# Mutating a nanobody against a phosphoribosyltransferase domain

The starting design is a 122-residue nanobody that sits with its CDR2 and CDR3 loops against strands of the target, a phosphoribosyltransferase domain-containing protein from the Patescibacteria group. All structures and binding outcomes here are computational predictions, and none comes from an assay.

Target: MLEYFGLKICGLTRKLPLIPISKNTKIASFNILGDAELTEKVATELSKRLKKYKFDYLVGPEVKVVPLIHELATKLRHKKYVICRKSVKPYMASPTILKPLSHFPKHVRPLVIDGADKEMLSGKKVVIVDDVVSTGVTIRMIKYLMDKIGAKVVATVAIIRQGEKQFDEIENFIYLAELPIFKETTI

Starting design: QVQLQESGGGLVQAGGSLRLSCAASGRTSGIKAMGWFRQAPGKEREFVAAVFLSSGSTYNADSVKGRFTISRDNAKNTVSLQMNSLKPEDTAVYYCAASPFLHTYPDDDQYWGQGTQVTVSS

Predicted complex (target, then binder):
């Protein structure tokens, strides 16, 4: 039987299962996908927090955060947003590909945007959106991709910051809740 | 109906230690987590530490990390809070809580003890 963590966020309560990630370590597993009620509330709160930044586009990774990015774009009255893909797709005319750096974990996938998105973002100010920031690898890859195409990241937002890892390198980091990493004491 | 019996509060000098204990009795089969909250005068009740009874996995509030250790004894449905390096700002009524989920906030599905006073003098 699973153990559950009770999360209170945006005035709502969610019951998050604990999932093993290593021998003595569990996380409270947060998944926004399919949660229309929480997505709307999170987008409302993040839109308020972002009003102090002047920027042109939201950017985030596929897949779980896409409904949030969409809702947030709508609340900010943005007409478009950009999703970084994990592979080159057949419809892409002029893809820009960022491969993981050699010191990143081996499971990390490439990030890809099409040439039309590169043209739209070049010379613009962007905000990175992710659902859960744990190691910060995804955020760093998107930041590097934006630098490569000449877009400036002015803030990063997430729903959840998970764990005790320091994110000093994430400038203007906004998040709504923290989730612990649970460790068992061995004899 | 679950009853929580607390013990171990008292007066202690700054830098000292205190050990709180809480035992759950009654219909405890639905209780999966136990822990401690505290409330200083004029402040809201705040989370201190909690443990999952089945796994022993723990979580401590940032303000007490490295100083407080929560532990459990499943045979007795008991948890203890070892409080070391106590500071005057740790002065509060400490409440034991028991619940089906681990919470870091007060909620309606929690059972509460009556509270035990911890006073840390300078």
């Amino acid at each position: 039987m699973l153990e559950y963590f009770g999360l209170k966020i945006c005035g709502l309560t969610r019951k998050l299962p604990l999932i093993p990630i290593s021998k003595n370590t569990k996380i409270a597993s947060f998944n926004i996908l399919g949660d229309a009620e929480l997505t709307e509330k999170v987008a409302t709160e993040l839109s308020k927090r972002l009003k102090k930044y002047k920027f042109d586009y939201l950017v985030g990774p596929e897949v779980k955060v896409v409904p949030l990015i969409h809702e947030l774009a709508t609340k900010l009255r943005h007409k478009k947003y950009v999703i970084c893909r994990k592979s080159v797709k057949p419809y892409m005319a002029s893809p820009t590909i960022l491969k993981p750096l050699s010191h990143f974990p081996k499971h990390v996938r490439p990030l890809v945007i099409d040439g039309a998105d590169k043209e739209m973002l070049s010379g613009k100010k962007v905000v990175i959106v992710d659902d859960v920031v744990s190691t910060g690898v995804t955020i760093r890859m998107i930041k590097y991709l934006m630098d490569k195409i000449g877009a400036k990241v002015v803030a990063t937002v997430a729903i959840i910051r998970q764990g005790e890892k320091q994110f000093d390198e994430i400038e203007n980091f906004i998040y709504l809740a923290e989730l612990p990493i649970f460790k068992e004491t061995t004899i | 109906q679950v009853q929580l019996q607390e013990s171990g509060g008292g007066l202690v000098q700054a830098g000292g230690s205190l050990r709180l204990s809480c035992a759950a009795s009654g219909r405890t089969s639905g209780i999966k987590a136990m822990g401690w909250f505290r409330q200083a005068p004029g402040k809201e009740r705040e989370f201190v530490a909690a443990v999952f009874l089945s796994s022993g996995s723990t979580y401590n509030a940032d303000s007490v990390k490295g100083r407080f250790t929560i532990s459990r004894d499943n045979a007795k449905n008991t948890v203890s809070l070892q409080m070391n390096s106590l500071k005057p700002e740790d002065t509060a009524v400490y409440y034991c809580a028991a619940s089906p989920f681990l919470h870091t906030y007060p909620d309606d599905d929690q059972y509460w003890g009556q509270g035990t006073q911890v006073t840390v003098s300078s």

Numbering is sequential along each chain, with no antibody scheme applied. The binder's CDR2 bridges the target's N-terminal segment and its Phe182 region, while CDR3 runs along target residues Tyr4 to Lys8. Each round mutates the template, the best design so far.

## 1. Phe52Asn

As long as Phe52Asn is included, the binder is predicted to fall far below the template. Phe52, in CDR2, packs against the target's Glu3, Tyr4, Leu18 and Phe182, whereas the variant cannot be placed reliably. A small polar amide probably cannot cover this largely hydrophobic patch.

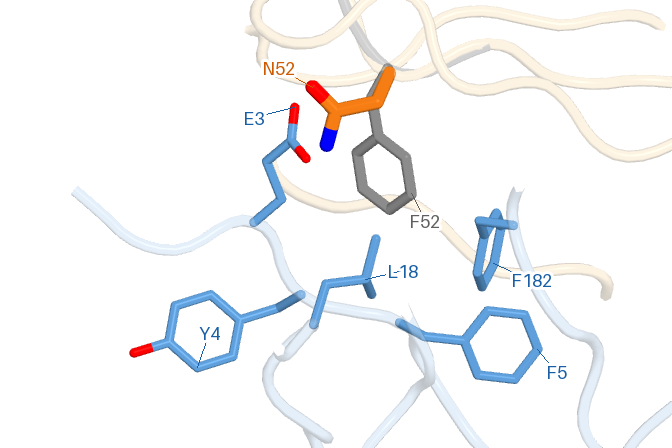
Phe52Asn overlaid on the template's pose near Tyr4, Leu18 and Phe182, with the old side chain gray, the new one orange and target residues blue. Only one of the repeated predictions is pictured each time, with dashes for its possible hydrogen bonds; the text goes by what most predictions agree on, which may be fewer bonds.

## 2. Leu102Tyr/Tyr105Asn

In this binder, Leu102Tyr/Tyr105Asn sharply reduces predicted binding. Within CDR3, Leu102 pairs its backbone with the target's Tyr4 and Gly6 and rests on Phe5, while Tyr105 lies against Gly6 and Lys8. No dependable pose remains, and either mutation could be responsible.

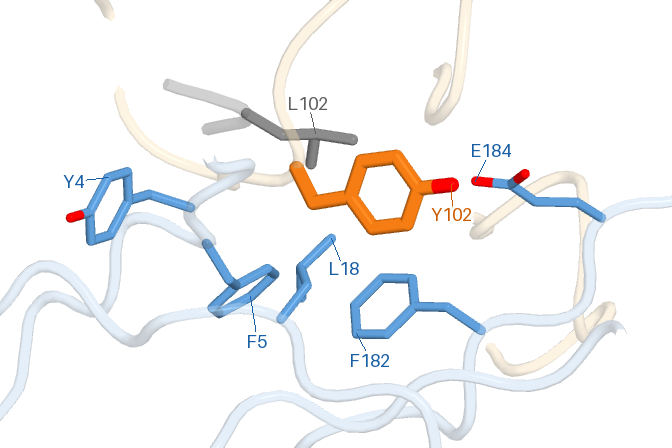
Leu102Tyr beside the target's Tyr4, Phe5 and Phe182.

## 3. Phe52Asp/Ser55Thr

Modelled binding strength for Phe52Asp/Ser55Thr seems far lower than for the template, and the pose is uncertain. Ser55 ordinarily hydrogen-bonds to the target's Glu3 through backbone and side chain. Threonine keeps a hydroxyl, but Asp52 replaces a ring with negative charge near that glutamate, a plausible liability.

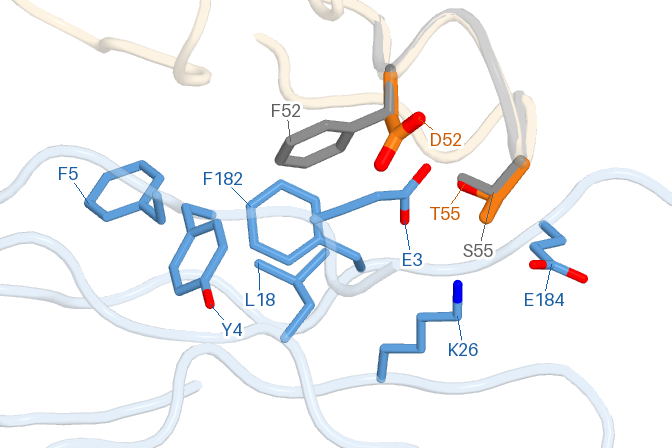
Phe52Asp/Ser55Thr overlaid on the template's pose near Glu3, Tyr4 and Phe182.

## 4. Ser55Arg/Phe101Val/Leu102Ser/Tyr105Trp

With Ser55Arg/Phe101Val/Leu102Ser/Tyr105Trp included, the binder is expected to underperform the template badly. The mutations alter the hydroxyl that meets the target's Glu3, the ring of Phe101 against Tyr4 and Lys15, and the packing along Phe5 to Lys8. Without a credible pose, their effects cannot be separated.

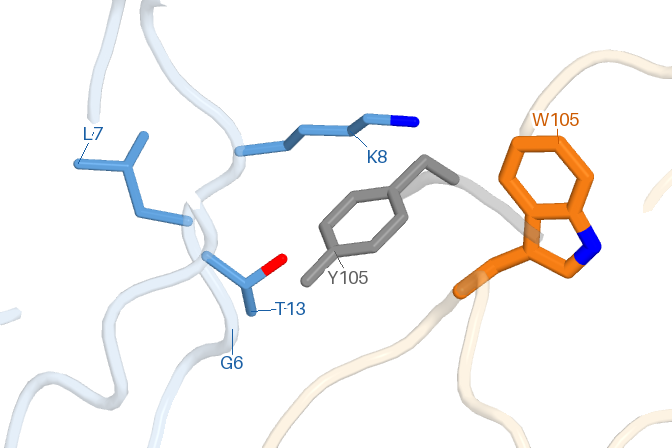
Tyr105Trp overlaid on the template's pose near Gly6, Leu7 and Lys8.

## 5. Thr58Ser/Phe101Leu/Leu102Phe/His103Asp

Thr58Ser/Phe101Leu/Leu102Phe/His103Asp greatly reduces computed binding. In the template, Thr58 only grazes the target's Phe182 and Lys183, and His103 brushes Gly6. Positions 101 and 102 are more closely engaged, so reshaping them may matter more, but the variant's placement is too uncertain to tell.

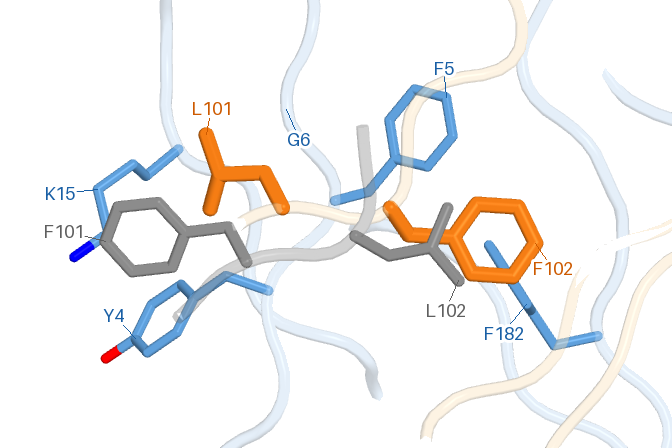
Leu102Phe and Phe101Leu near the target's Tyr4, Phe5 and Lys15.

## 6. Thr104Val

Predicted binding for Thr104Val appears much weaker than for the template. Thr104, in CDR3, rests against the target's Phe5, and the variant finds no secure pose. Valine is similar in shape and should suit an aromatic neighbour, so the contacts leave this unexplained. The lost hydroxyl might support the loop's conformation.

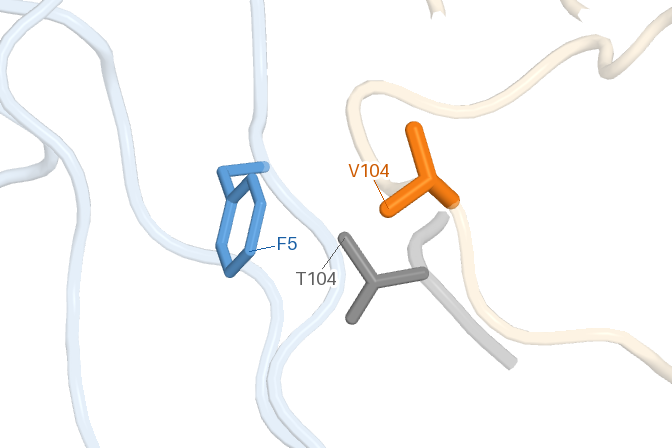
Thr104Val overlaid on the template's pose beside Phe5.

## 7. Tyr59Glu

Carrying Tyr59Glu, the binder is predicted to trail the template by a wide margin. Tyr59, in CDR2, lies against the target's Pro180 and Phe182, and the variant has no trustworthy pose. A carboxylate is probably a poor substitute for an aromatic face on these nonpolar rings.

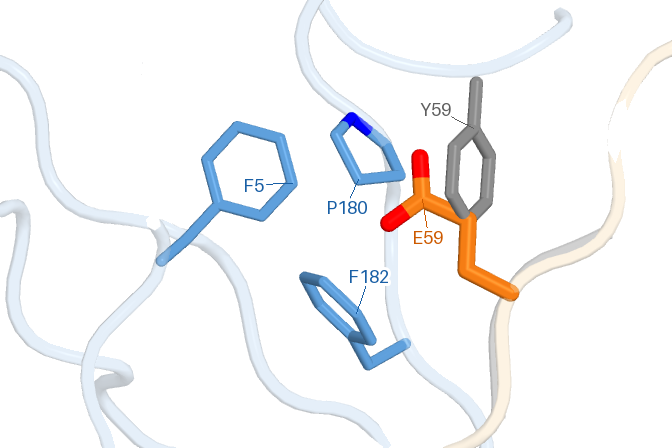
Tyr59Glu overlaid on the template's pose near Phe5, Pro180 and Phe182.

## 8. His103Ser

In this binder, His103Ser boosts predicted binding and enters the template. Both histidine and serine make only slight contact with the target's Gly6, so the contacts do not account for the gain. A smaller side chain may let CDR3 settle more easily.

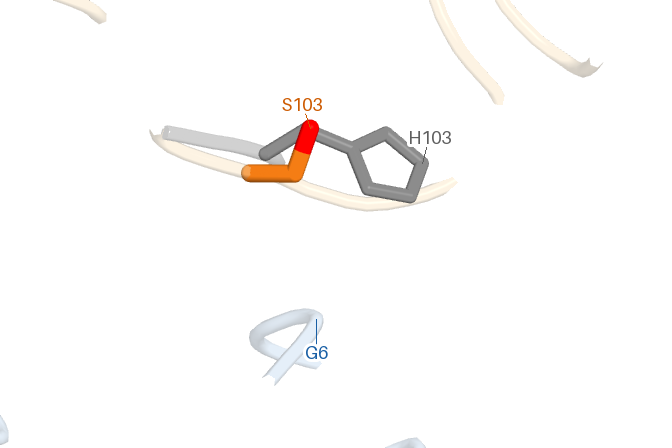
His103Ser beside the target's Gly6.

## 9. Gly56Ser/Leu102Trp

Computed binding for Gly56Ser/Leu102Trp seems far weaker than for the new template, with no reliable pose. Gly56 skims the target's Thr185, and Leu102 lies on Phe5. Serine could restrict the CDR2 backbone, or tryptophan could crowd the backbone pairing with Tyr4 and Gly6.

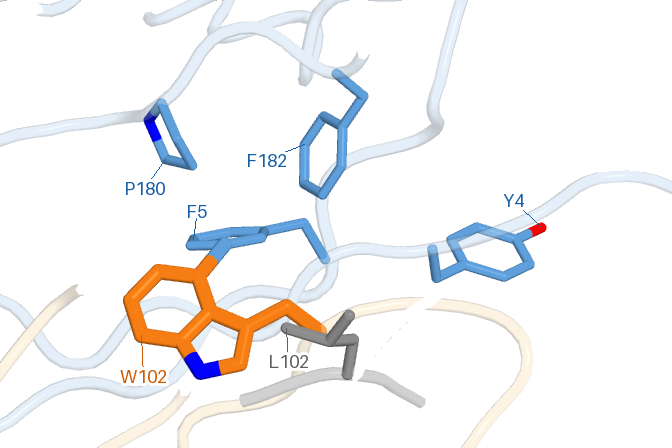
Leu102Trp near the target's Tyr4, Phe5 and Phe182.

## 10. Phe52Leu/Thr58Phe

As long as Phe52Leu/Thr58Phe is present, the binder is expected to lag far behind the template. Leucine keeps position 52 hydrophobic but offers no ring to the target's Tyr4 and Phe182. Phe58 adds bulk where threonine lightly touches Phe182, Lys183 and Thr185. Either could explain the loss of a defined pose.

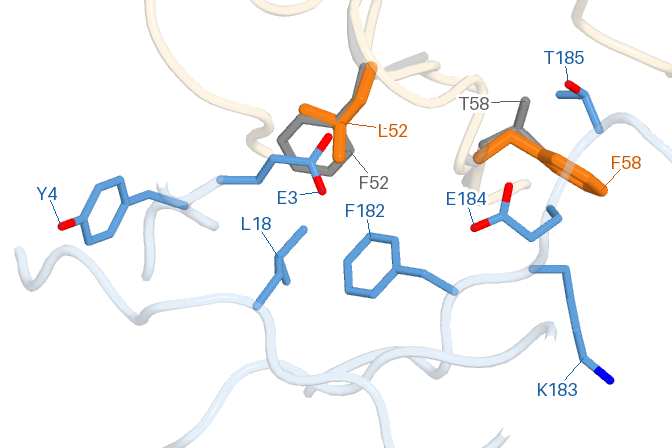
Phe52Leu/Thr58Phe near the target's Tyr4, Leu18, Phe182 and Lys183.

## 11. Ser54Arg/Ser57Ala/Thr58Ser/Phe101Val

Ser54Arg/Ser57Ala/Thr58Ser/Phe101Val boosts modelled binding, and all four mutations carry forward. Where Ser54 grazes the target's Glu3, Arg54 makes a backbone hydrogen bond to it and packs against Met1. Ala57 remains lightly engaged around Phe182. Ser58 turns a glancing contact into hydrogen bonds to the backbone of Lys183, through both its own backbone and its hydroxyl. Val101 retains Tyr4 and Lys15 while exchanging Gly6 for Phe5. The added hydrogen bonds may help, but no single mutation can be credited.

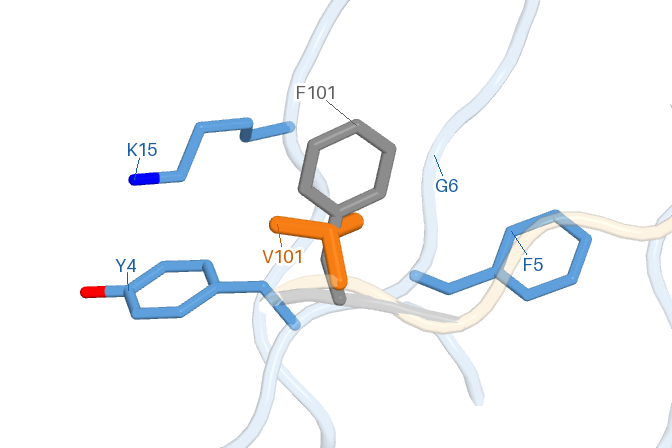
Phe101Val near the target's Tyr4, Phe5, Gly6 and Lys15.

## 12. Phe52His/Ala57Arg

Predicted binding strength for Phe52His/Ala57Arg seems far lower than for the template, and the pose is unresolved. Histidine offers the hydrophobic patch a smaller, more polar ring. Arginine brings length and positive charge where Ala57 brushes the target's Lys26 and Lys183. Both are plausible costs.

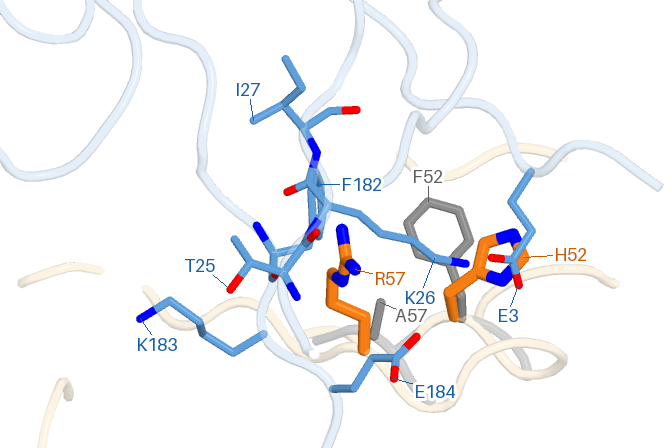
Phe52His/Ala57Arg overlaid on the template's pose near Glu3, Lys26, Phe182 and Lys183.

## 13. Leu102Ser

With Leu102Ser, the binder is predicted to underperform the template heavily. Serine preserves the backbone hydrogen bonds to the target's Tyr4 and Gly6 but gives up leucine's packing against Phe5 and Phe182. The binder's Tyr59 gains contact with Phe5, apparently too little compensation in this template.

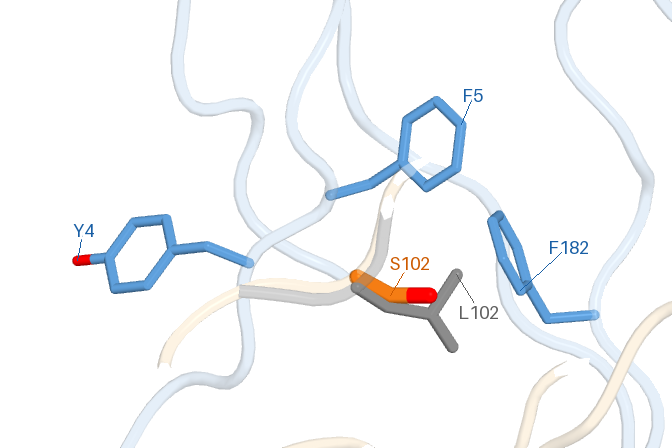
Leu102Ser near the target's Tyr4, Phe5 and Phe182.

## 14. Ser55Thr/Leu102Asn

In this binder, Ser55Thr/Leu102Asn cuts computed binding steeply and leaves no convincing pose. Threonine's extra methyl may disturb the hydrogen bonds to the target's Glu3, while asparagine puts an amide where leucine meets Phe5 and Phe182. Their contributions cannot be distinguished.

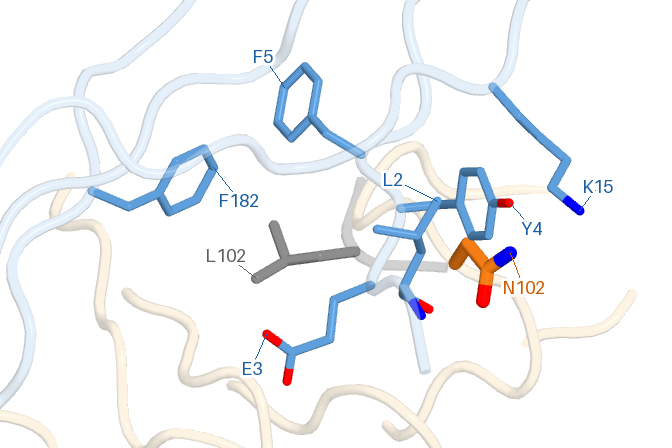
Leu102Asn overlaid on the template's pose near Tyr4, Phe5 and Phe182.

## 15. Leu102Ser/Asp107Ser

Modelled binding for Leu102Ser/Asp107Ser seems stronger than for the template, and both mutations are retained. Ser102 again keeps the backbone pairing and loses the side-chain packing, while Tyr59 reaches the target's Phe5. In addition, Ser103 now packs against Gly6 and Tyr105 against Leu7.

Only Asp107Ser distinguishes this variant from round 13, so it reverses the prediction when Ser102 is present. Neither residue at 107 touches the target steadily, which suggests an indirect effect on CDR3's shape or charge. Leucine's packing is therefore dispensable in at least one context.

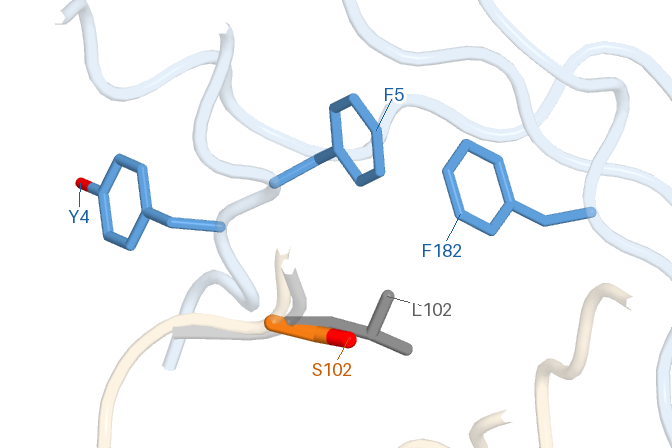
Leu102Ser beside the target's Tyr4, Phe5 and Phe182.

## 16. Tyr105Asn

With Tyr105Asn included, the binder is expected to track the template closely, and the template stays unchanged. Asparagine keeps contact with the target's Lys8 but loses Gly6 and Leu7, while the binder's Ser103 gains a hydrogen bond to the Gly6 backbone. These changes may offset each other. The result also casts suspicion on Leu102Tyr in round 2, although the template has changed since.

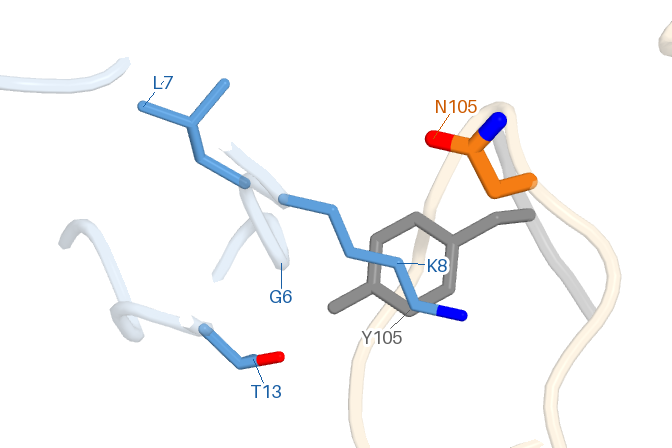
Tyr105Asn near the target's Gly6, Leu7 and Lys8.

## The final design and what the target favors

The best design comes from round 15 and carries Ser54Arg/Ser57Ala/Thr58Ser/Phe101Val/Leu102Ser/His103Ser/Asp107Ser. It is predicted to bind far better than the starting design, with a confidently modelled interface.

Final design: QVQLQESGGGLVQAGGSLRLSCAASGRTSGIKAMGWFRQAPGKEREFVAAVFLRSGASYNADSVKGRFTISRDNAKNTVSLQMNSLKPEDTAVYYCAASPVSSTYPSDDQYWGQGTQVTVSS

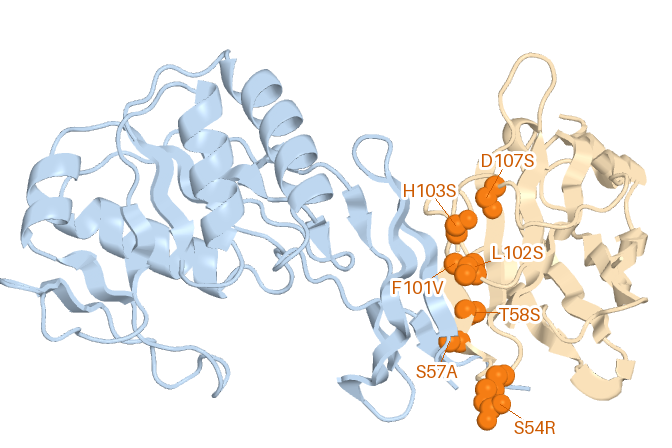
The final complex, with the target pale blue, the binder pale orange and side chains that differ from the start as orange spheres.

The predictions favor aromatic residues at binder positions 52 and 59, covering the target's Tyr4, Phe5, Leu18, Pro180 and Phe182. Small CDR2 residues supply hydrogen bonds: Ser55 to Glu3, Gly56 to Thr185 and Ser58 to Lys183. In the framework, Lys65 forms a salt bridge with the target's Glu164, while Asp62 sits near the like charges of Glu164 and Glu178. Neither framework position is varied here.

In CDR3, the predictions favor backbone pairing between position 102 and the target's Tyr4 and Gly6, with a compact hydrophobic Val101, a small Ser103 and the hydroxyl-bearing Thr104 alongside. Position 105 accepts tyrosine or asparagine. They disfavor polar replacements at 52 or 59, valine at 104, and serine at 102 without Ser107. Replacing Ser55 or placing an aromatic at 102 also looks unpromising, although those mutations appear only in combinations.